# A minibinder for a Roadblock/LAMTOR2 domain-containing protein

A phenylalanine on a target helix sat at the centre of this binding site, its aromatic ring set among lysines and arginines. The target was a Roadblock/LAMTOR2 domain-containing protein from a Candidatus Manganitrophaceae bacterium, and the binder was a helical miniprotein of 66 residues. However credible they seem, all structures and binding effects here were computed, not measured.

Target sequence: MTFQEHMDDVVKRVDGLAGAAIADSDGIIVEEYTNDTAVDLSMLVAEYGTLWSVAKQAGLACELGTASEFTIFTDKSILVLRMIKTGYFIVFVIHSEKSFGKARFYARIVAEDLVESLGL

Starting binder: SEIEKIEKVVEKMIDILENDSTLDEIDAVQSETEDVIDDFEDPKNKALLKFIYDDFVDLLMKKLFN

The two are predicted to dock like this:
């Protein structure tokens, strides 16, 4: 399935899904989907994507390995960042705490399928 | 009661983990659990089911993607 085909299903299953993207760690979007034009996915991936290098350095220093996932609860939103492979990640932006579990689950499902189907 | 609702959804979570469930069956259990959590009035029961559900999602992902 393509990213857009996945997101057509996920938007129906995950309440409050505002947007999703696949990006590299330099903030370049590979794929994107938005349900809410108020979400600036380009700025979001550029700013929050920097967390991966910070976590990598901390993991090396503390001998804890690499980070595979971030969950960030803000006053307005929940961000689920999931590592696809070194240098690429998926992010889901949701506006409802209710759907957090599904958001985590579907971020992983989509990420794993795209690694297989798109050769990422 | 809220406790009985916890017991009911936990039983469904266990069934999902023990069987080869479809994505639709998994989604249905997740939706029911999230609805139950959202409807709870007792904050202790809400926190308990949230904790169990977070653990279920982790176990589910390990089962599917080990």
């Amino acid at each position: 399935m393509t990213f857009q085909e996945h997101m057509d299903d996920v938007v129906k299953r995950v309440d409050g899904l505002a947007g999703a993207a696949i990006a590299d760690s330099d903030g370049i979007i590979v794929e994107e989907y938005t349900n809410d034009t108020a979400v600036d996915l380009s700025m979001l991936v550029a700013e929050y994507g920097t967390l991966w290098s910070v976590a990598k350095q901390a993991g090396l220093a503390c001998e804890l390995g690499t980070a595979s996932e971030f969950t960030i609860f803000t006053d307005k939103s929940i961000l689920v960042l999931r590592m696809i492979k070194t240098g690429y990640f998926i992010v889901f932006v949701i506006h409802s705490e209710k759907s957090f579990g599904k958001a985590r689950f579907y971020a992983r499902i989509v990420a794993e399928d795209l690694v297989e189907s798109l050769g990422l | 009661s809220e406790i009985e609702k916890i017991e009911k959804v936990v039983e469904k979570m266990i069934d999902i983990l023990e069987n080869d469930s479809t994505l639709d069956e998994i989604d249905a259990v997740q939706s029911e659990t999230e609805d139950v959590i959202d409807d709870f009035e007792d904050p202790k029961n809400k926190a308990l089911l949230k904790f169990i559900y977070d653990d279920f999602v982790d176990l589910l992902m390990k089962k599917l993607f080990n």

At the start, target F105 was surrounded by L23, I26 and Q30 from binder helix 2 and by L60, M61 and L64 from helix 3. Acidic binder residues formed salt bridges with target R13, K98, K102 and R104. Each round mutated the best design so far, called the template, and was judged against it. Mutations were carried forward only when the prediction improved.

## Round 1: S31D and L60V

Together, S31D and L60V were expected to lower affinity. Binder S31 had hydrogen-bonded to target K102, and L60 had rested against target F105. The variant could not be placed reliably, so its contacts were unknown. A shorter valine may have fallen short of the ring, but either mutation could have been responsible.

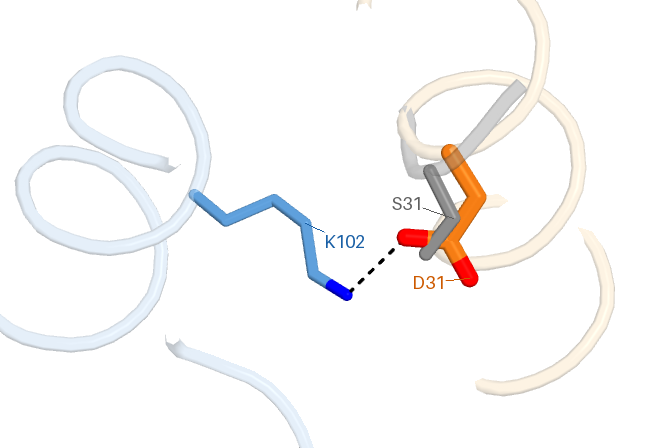
S31D beside target K102, with the old side chain in gray, the new one in orange and the target in blue. Throughout, dashed lines are the polar contacts of just the one model drawn; only those that persist from model to model count as bonds in the text.

## Round 2: L23V and S31Q

Relative to the template, L23V with S31Q weakened the predicted association. Both lay on helix 2: one shortened a leucine touching target F105, and the other lengthened the hydrogen-bond partner of target K102. No dependable model of the complex emerged to show which mattered.

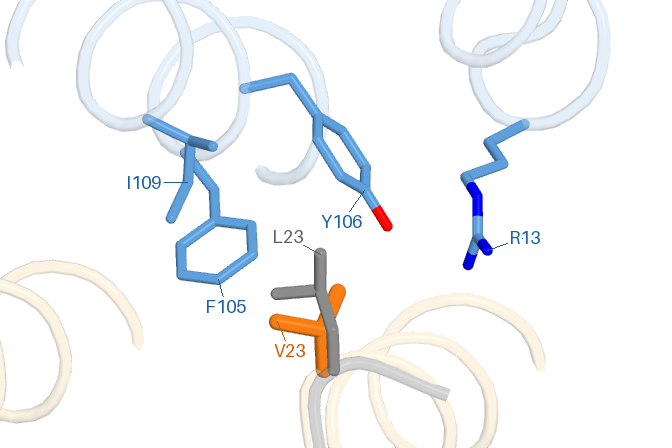
L23V with target R13, F105, Y106 and I109.

## Round 3: D27E and Q30F

Next came D27E with Q30F, which tended to worsen modelled binding. Binder D27 had formed salt bridges with target R13 and K102 and a hydrogen bond to Y106, while binder Q30 lay against target K102 and F105. The new arrangement was uncertain. A longer acid might have strained the polar network, or the phenyl ring might have crowded its neighbours.

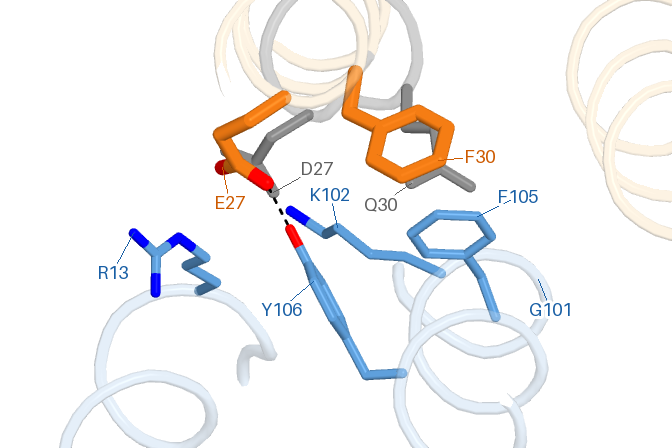
D27E and Q30F with target R13, G101, K102, F105 and Y106.

## Round 4: S31D and D35E

With S31D and D35E, the interaction was predicted to be disfavored. The original residues had supplied a hydrogen bond to target K102 and a salt bridge to target K98, respectively. Acids facing lysines looked reasonable, yet no trustworthy binding geometry resulted, suggesting that complementary charge alone was not enough.

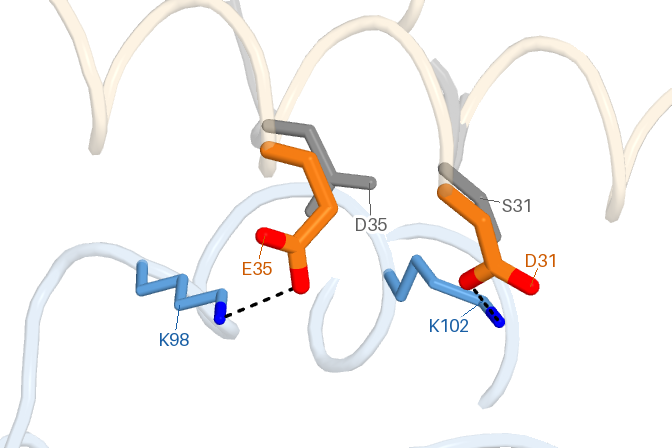
S31D and D35E with target K98 and K102.

## Round 5: V57W

Due to V57W, the computed interaction was undermined. The valine on binder helix 3 had only grazed target G101, R104 and F105. Tryptophan gave no reliable placement, and its indole was probably too large for the available gap.

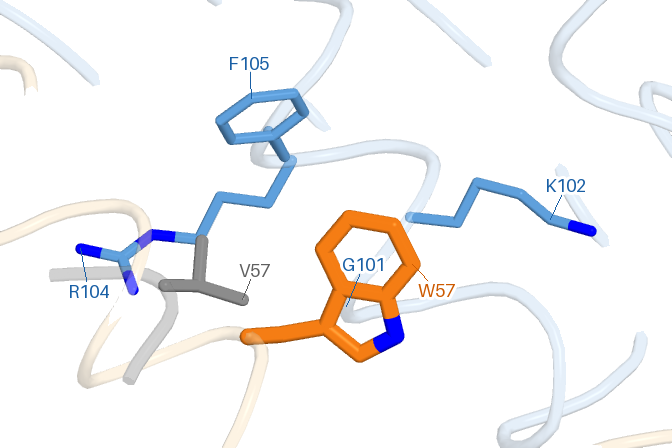
V57W with target G101, K102, R104 and F105.

## Round 6: Q30L

What Q30L did to predicted binding was strengthen it. Leucine kept the glutamine's contacts with target K102 and F105, and binder L23 gained contact with target R13. A compact hydrocarbon probably suited the ring and the lysine's aliphatic stem better than a polar amide had. This variant became the template.

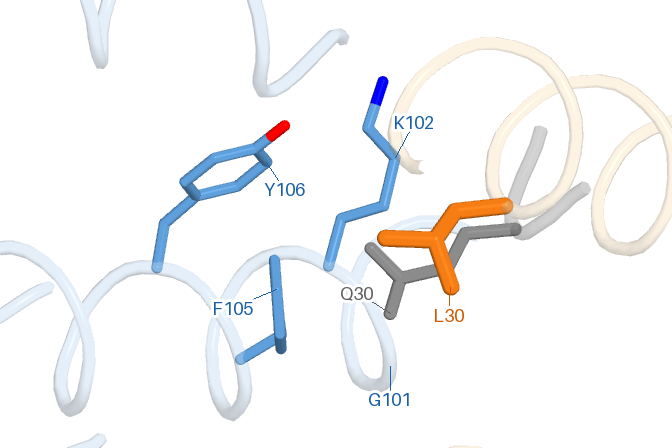
Q30L with target G101, K102, F105 and Y106.

## Round 7: E34I and D58Y

E34I and D58Y were expected to lower affinity sharply. Binder E34 had lain against target K98 and K102 and hydrogen-bonded to the K102 backbone, while binder D58 had paired with target R104. The variant's position was unresolved. Losing both carboxylates was a plausible cause, although their shares could not be separated.

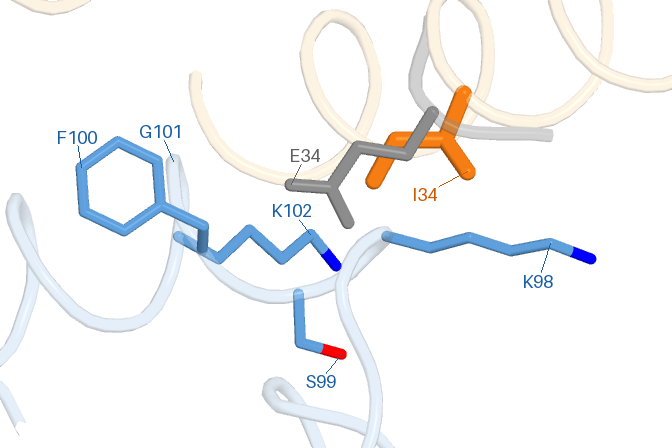
E34I with target K98, S99, F100, G101 and K102.

## Round 8: L30Y

Compared with the template, L30Y greatly weakened the modelled association. Tyrosine still touched target K102 and F105, but binder S31 and E34 lost their hydrogen bonds to K102, and D35 lost its salt bridge to target K98. New contacts did not compensate: binder E34 formed a salt bridge with K102, while L23 and V57 reached target I109 and G101, respectively. The larger ring apparently shifted helix 2 away from its preferred fit.

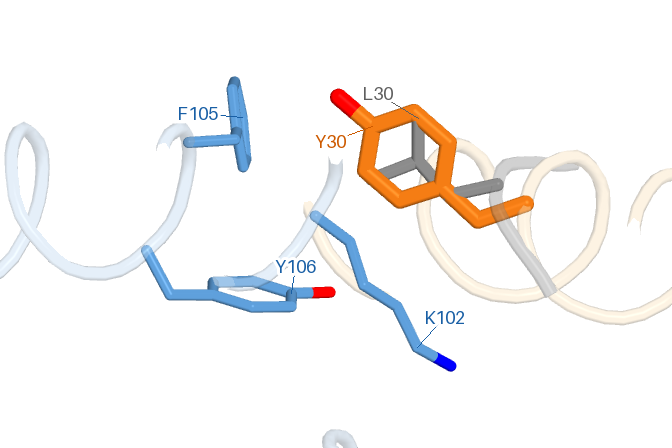
L30Y with target K102, F105 and Y106.

## Round 9: L60H

Then came L60H, which made predicted binding much worse. The leucine had been part of the hydrophobic wall around target F105, and the histidine variant could not be positioned with confidence. A polar imidazole was probably a poor substitute in that wall.

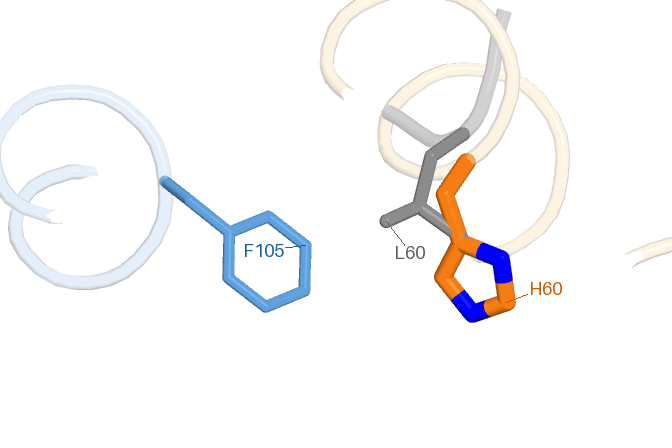
L60H beside target F105.

## Round 10: E34D

In the E34D variant, the computed interaction was disfavored. Aspartate stayed against target K98 but lost both the contact with target K102 and the hydrogen bond to its backbone. Because the charge was unchanged, the glutamate's extra reach seemed to be what mattered.

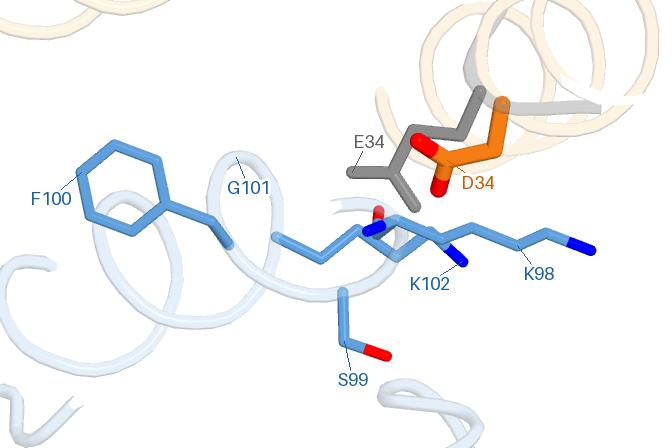
E34D with target K98, S99, F100, G101 and K102.

## Round 11: V57Y and F65K

Owing to V57Y and F65K, the predicted interaction was severely undermined. Binder F65 had covered target R108, I109 and E112, while V57 had sat just within reach of target G101, R104 and F105. No credible complex emerged. Crowding by tyrosine, loss of the phenylalanine's nonpolar surface, or both could have explained the result.

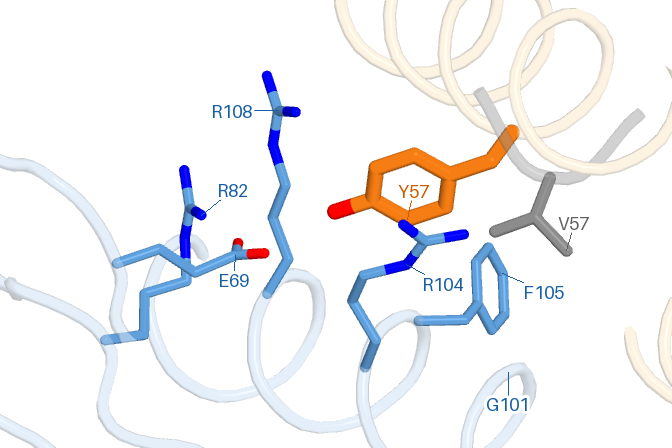
V57Y with target residues including G101, R104, F105 and R108.

## Round 12: L23H

The effect of L23H on modelled binding was to weaken it greatly. Leucine had nestled against target R13, F105 and Y106, whereas the histidine's contacts could not be established. Its rigid, polar ring may have given up that packing without finding another partner.

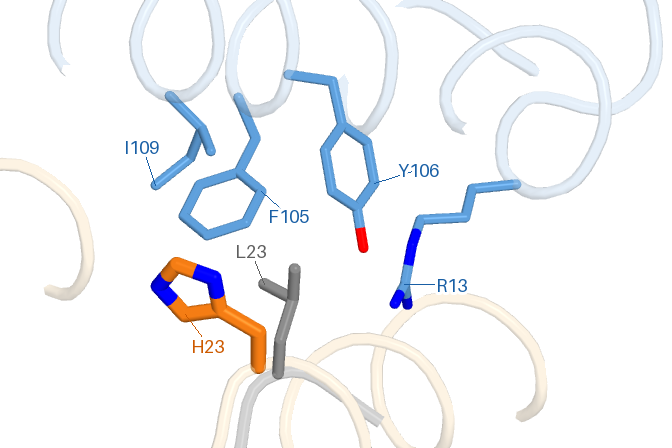
L23H with target R13, F105, Y106 and I109.

## Round 13: I26F

I26F on binder helix 2 was expected to reduce affinity. Phenylalanine touched target F105, as isoleucine had, but binder L23 lost contact with target R13 and binder E34 lost its hydrogen bond to the target K102 backbone. Although binder V57 gained contact with target G101, accommodating the ring seemed to cost more than it returned.

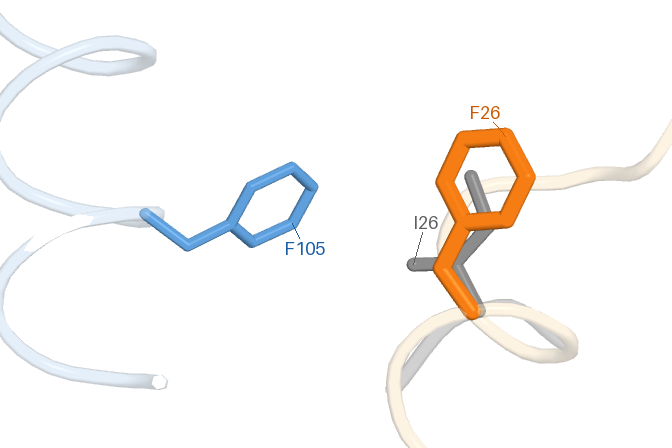
I26F beside target F105.

## Round 14: L23R and V57I

Relative to the template, L23R with V57I greatly strengthened the predicted association. Binder position 23 traded its packing against target R13, F105 and Y106 for a salt bridge with target D113. Isoleucine settled against target G101, R104 and F105, which valine had only brushed, and binder L30 gained contact with target Y106.

Arginine's reach and charge may have helped, as may filling a small gap with one extra carbon, but neither mutation was tested alone. Both joined Q30L in the template.

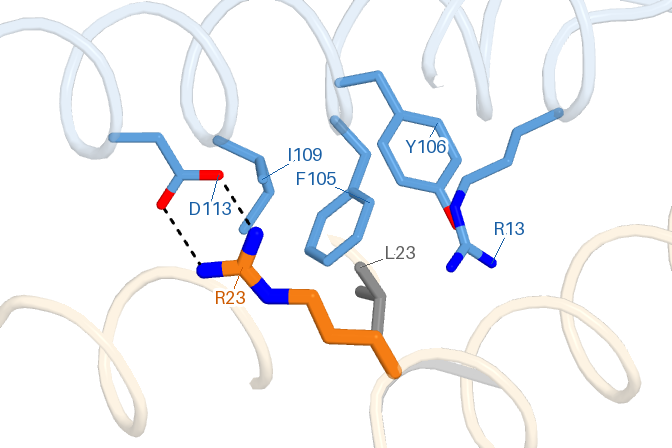
L23R with target R13, F105, Y106, I109 and D113.

## Round 15: L30M and D38A

The pairing of L30M with D38A tended to worsen computed binding. Methionine kept the contacts with target K102, F105 and Y106, and alanine still touched target K98, but binder I57 came away from F105. Looser central packing or the removal of an acid near K98 could have accounted for the decline.

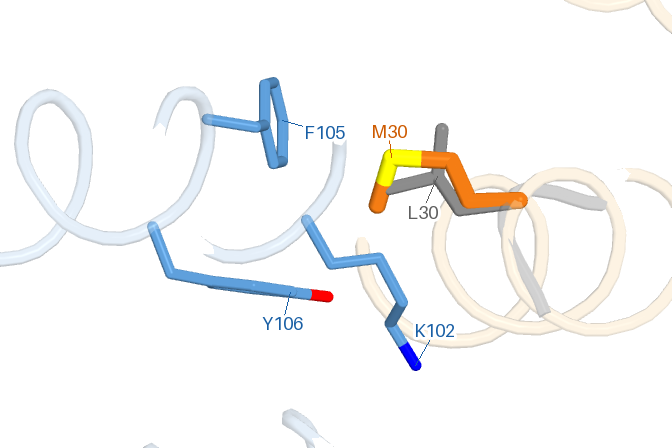
L30M with target K102, F105 and Y106.

## Round 16: D24F and D38E

With D24F and D38E, the interaction was predicted to be strongly disfavored. Binder position 24 lost its salt bridge with target R13 and found no stable contact in its place. Packing also lapsed between binder D27 and R13, and between binder L30 and target Y106. Binder E38 added a salt bridge to target K98, but the losses apparently outweighed it.

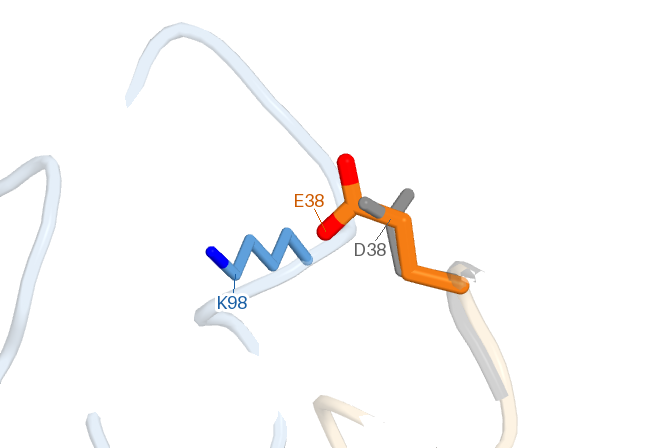
D38E beside target K98.

## Round 17: R23D and D58W

Because of R23D and D58W, the modelled interaction was badly undermined. The replaced residues had formed salt bridges with target D113 and R104, respectively, and the variant had no reliable placement. Neither replacement could make the same ion pair, and the new aspartate may also have repelled D113.

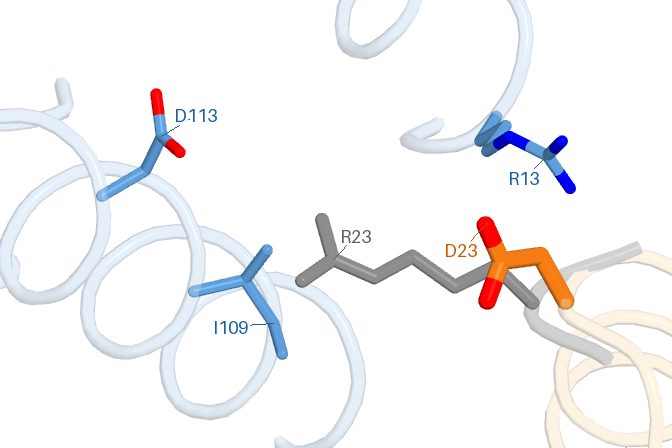
R23D with target R13, I109 and D113.

## Round 18: R23L and D38H

What R23L and D38H did to predicted binding was weaken it. The restored leucine regained target R13, F105 and Y106 at the expense of the D113 salt bridge, while histidine stayed against target K98. Binder L30 and I57 lost their contacts with target Y106 and F105, respectively. This hinted that arginine supported the central packing, although D38H prevented a clean comparison.

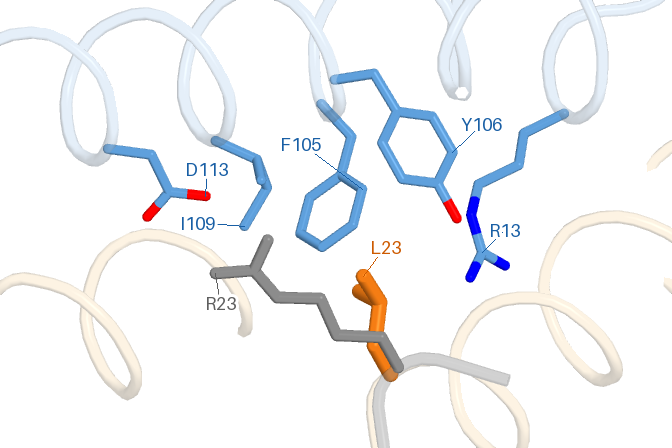
R23L with target R13, F105, Y106, I109 and D113.

## Round 19: R23Q and D24V

R23Q and D24V were expected to lower affinity substantially. The salt bridges to target D113 and R13 both disappeared: glutamine only skimmed target Y106 and I109, and valine held no lasting contact. Binder L30 and I57 again lost target Y106 and F105, suggesting that the charged pair had helped seat the hydrophobic centre.

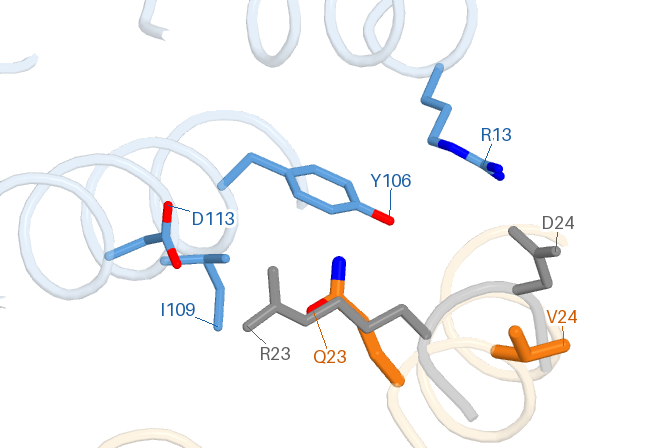
R23Q and D24V with target R13, Y106, I109 and D113.

## The design with L23R, Q30L and V57I

The best design overall came from round 14 and carried L23R, Q30L and V57I. It was predicted to bind far better than the starting binder, and its interface was modelled with confidence.

Final binder: SEIEKIEKVVEKMIDILENDSTRDEIDAVLSETEDVIDDFEDPKNKALLKFIYDDFIDLLMKKLFN

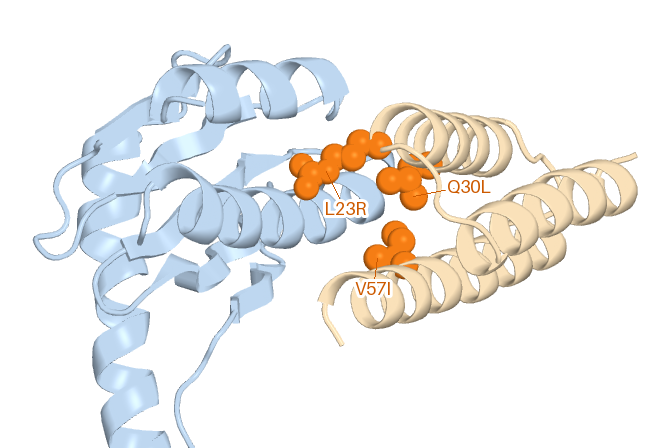
The final complex, with the target in pale blue, the binder in pale orange and the side chains changed by L23R, Q30L and V57I as orange spheres.

## What the target wanted from a binder

The predictions favored an aliphatic enclosure for target F105, built from binder I26, L30, I57, L60, M61 and L64, with binder F65 covering target R108, I109 and E112. Leucine at position 30 was the only improvement isolated by a single mutation. Isoleucine at 57 and arginine at 23 were favored as a pair.

Around that centre, the models favored precisely placed polar groups. Binder D24 and D27 engaged target R13; D27, S31 and E34 held target K102; D35 and D38 faced target K98; and D58 paired with target R104. Glutamate suited position 34 better than the shorter aspartate. Basic binder residues met the target's acids, with R23 reaching D113 and K50 reaching E97.

The predictions argued against aromatic bulk at binder positions 26, 30 and 57, and against histidine at 23 or 60. Variants that removed the acids at 24, 34, 38 or 58 also fared worse, though always alongside another mutation. Overall, the predictions favored medium-sized hydrophobic side chains around the target's phenylalanine, fitted without disturbing the surrounding salt bridges and hydrogen bonds.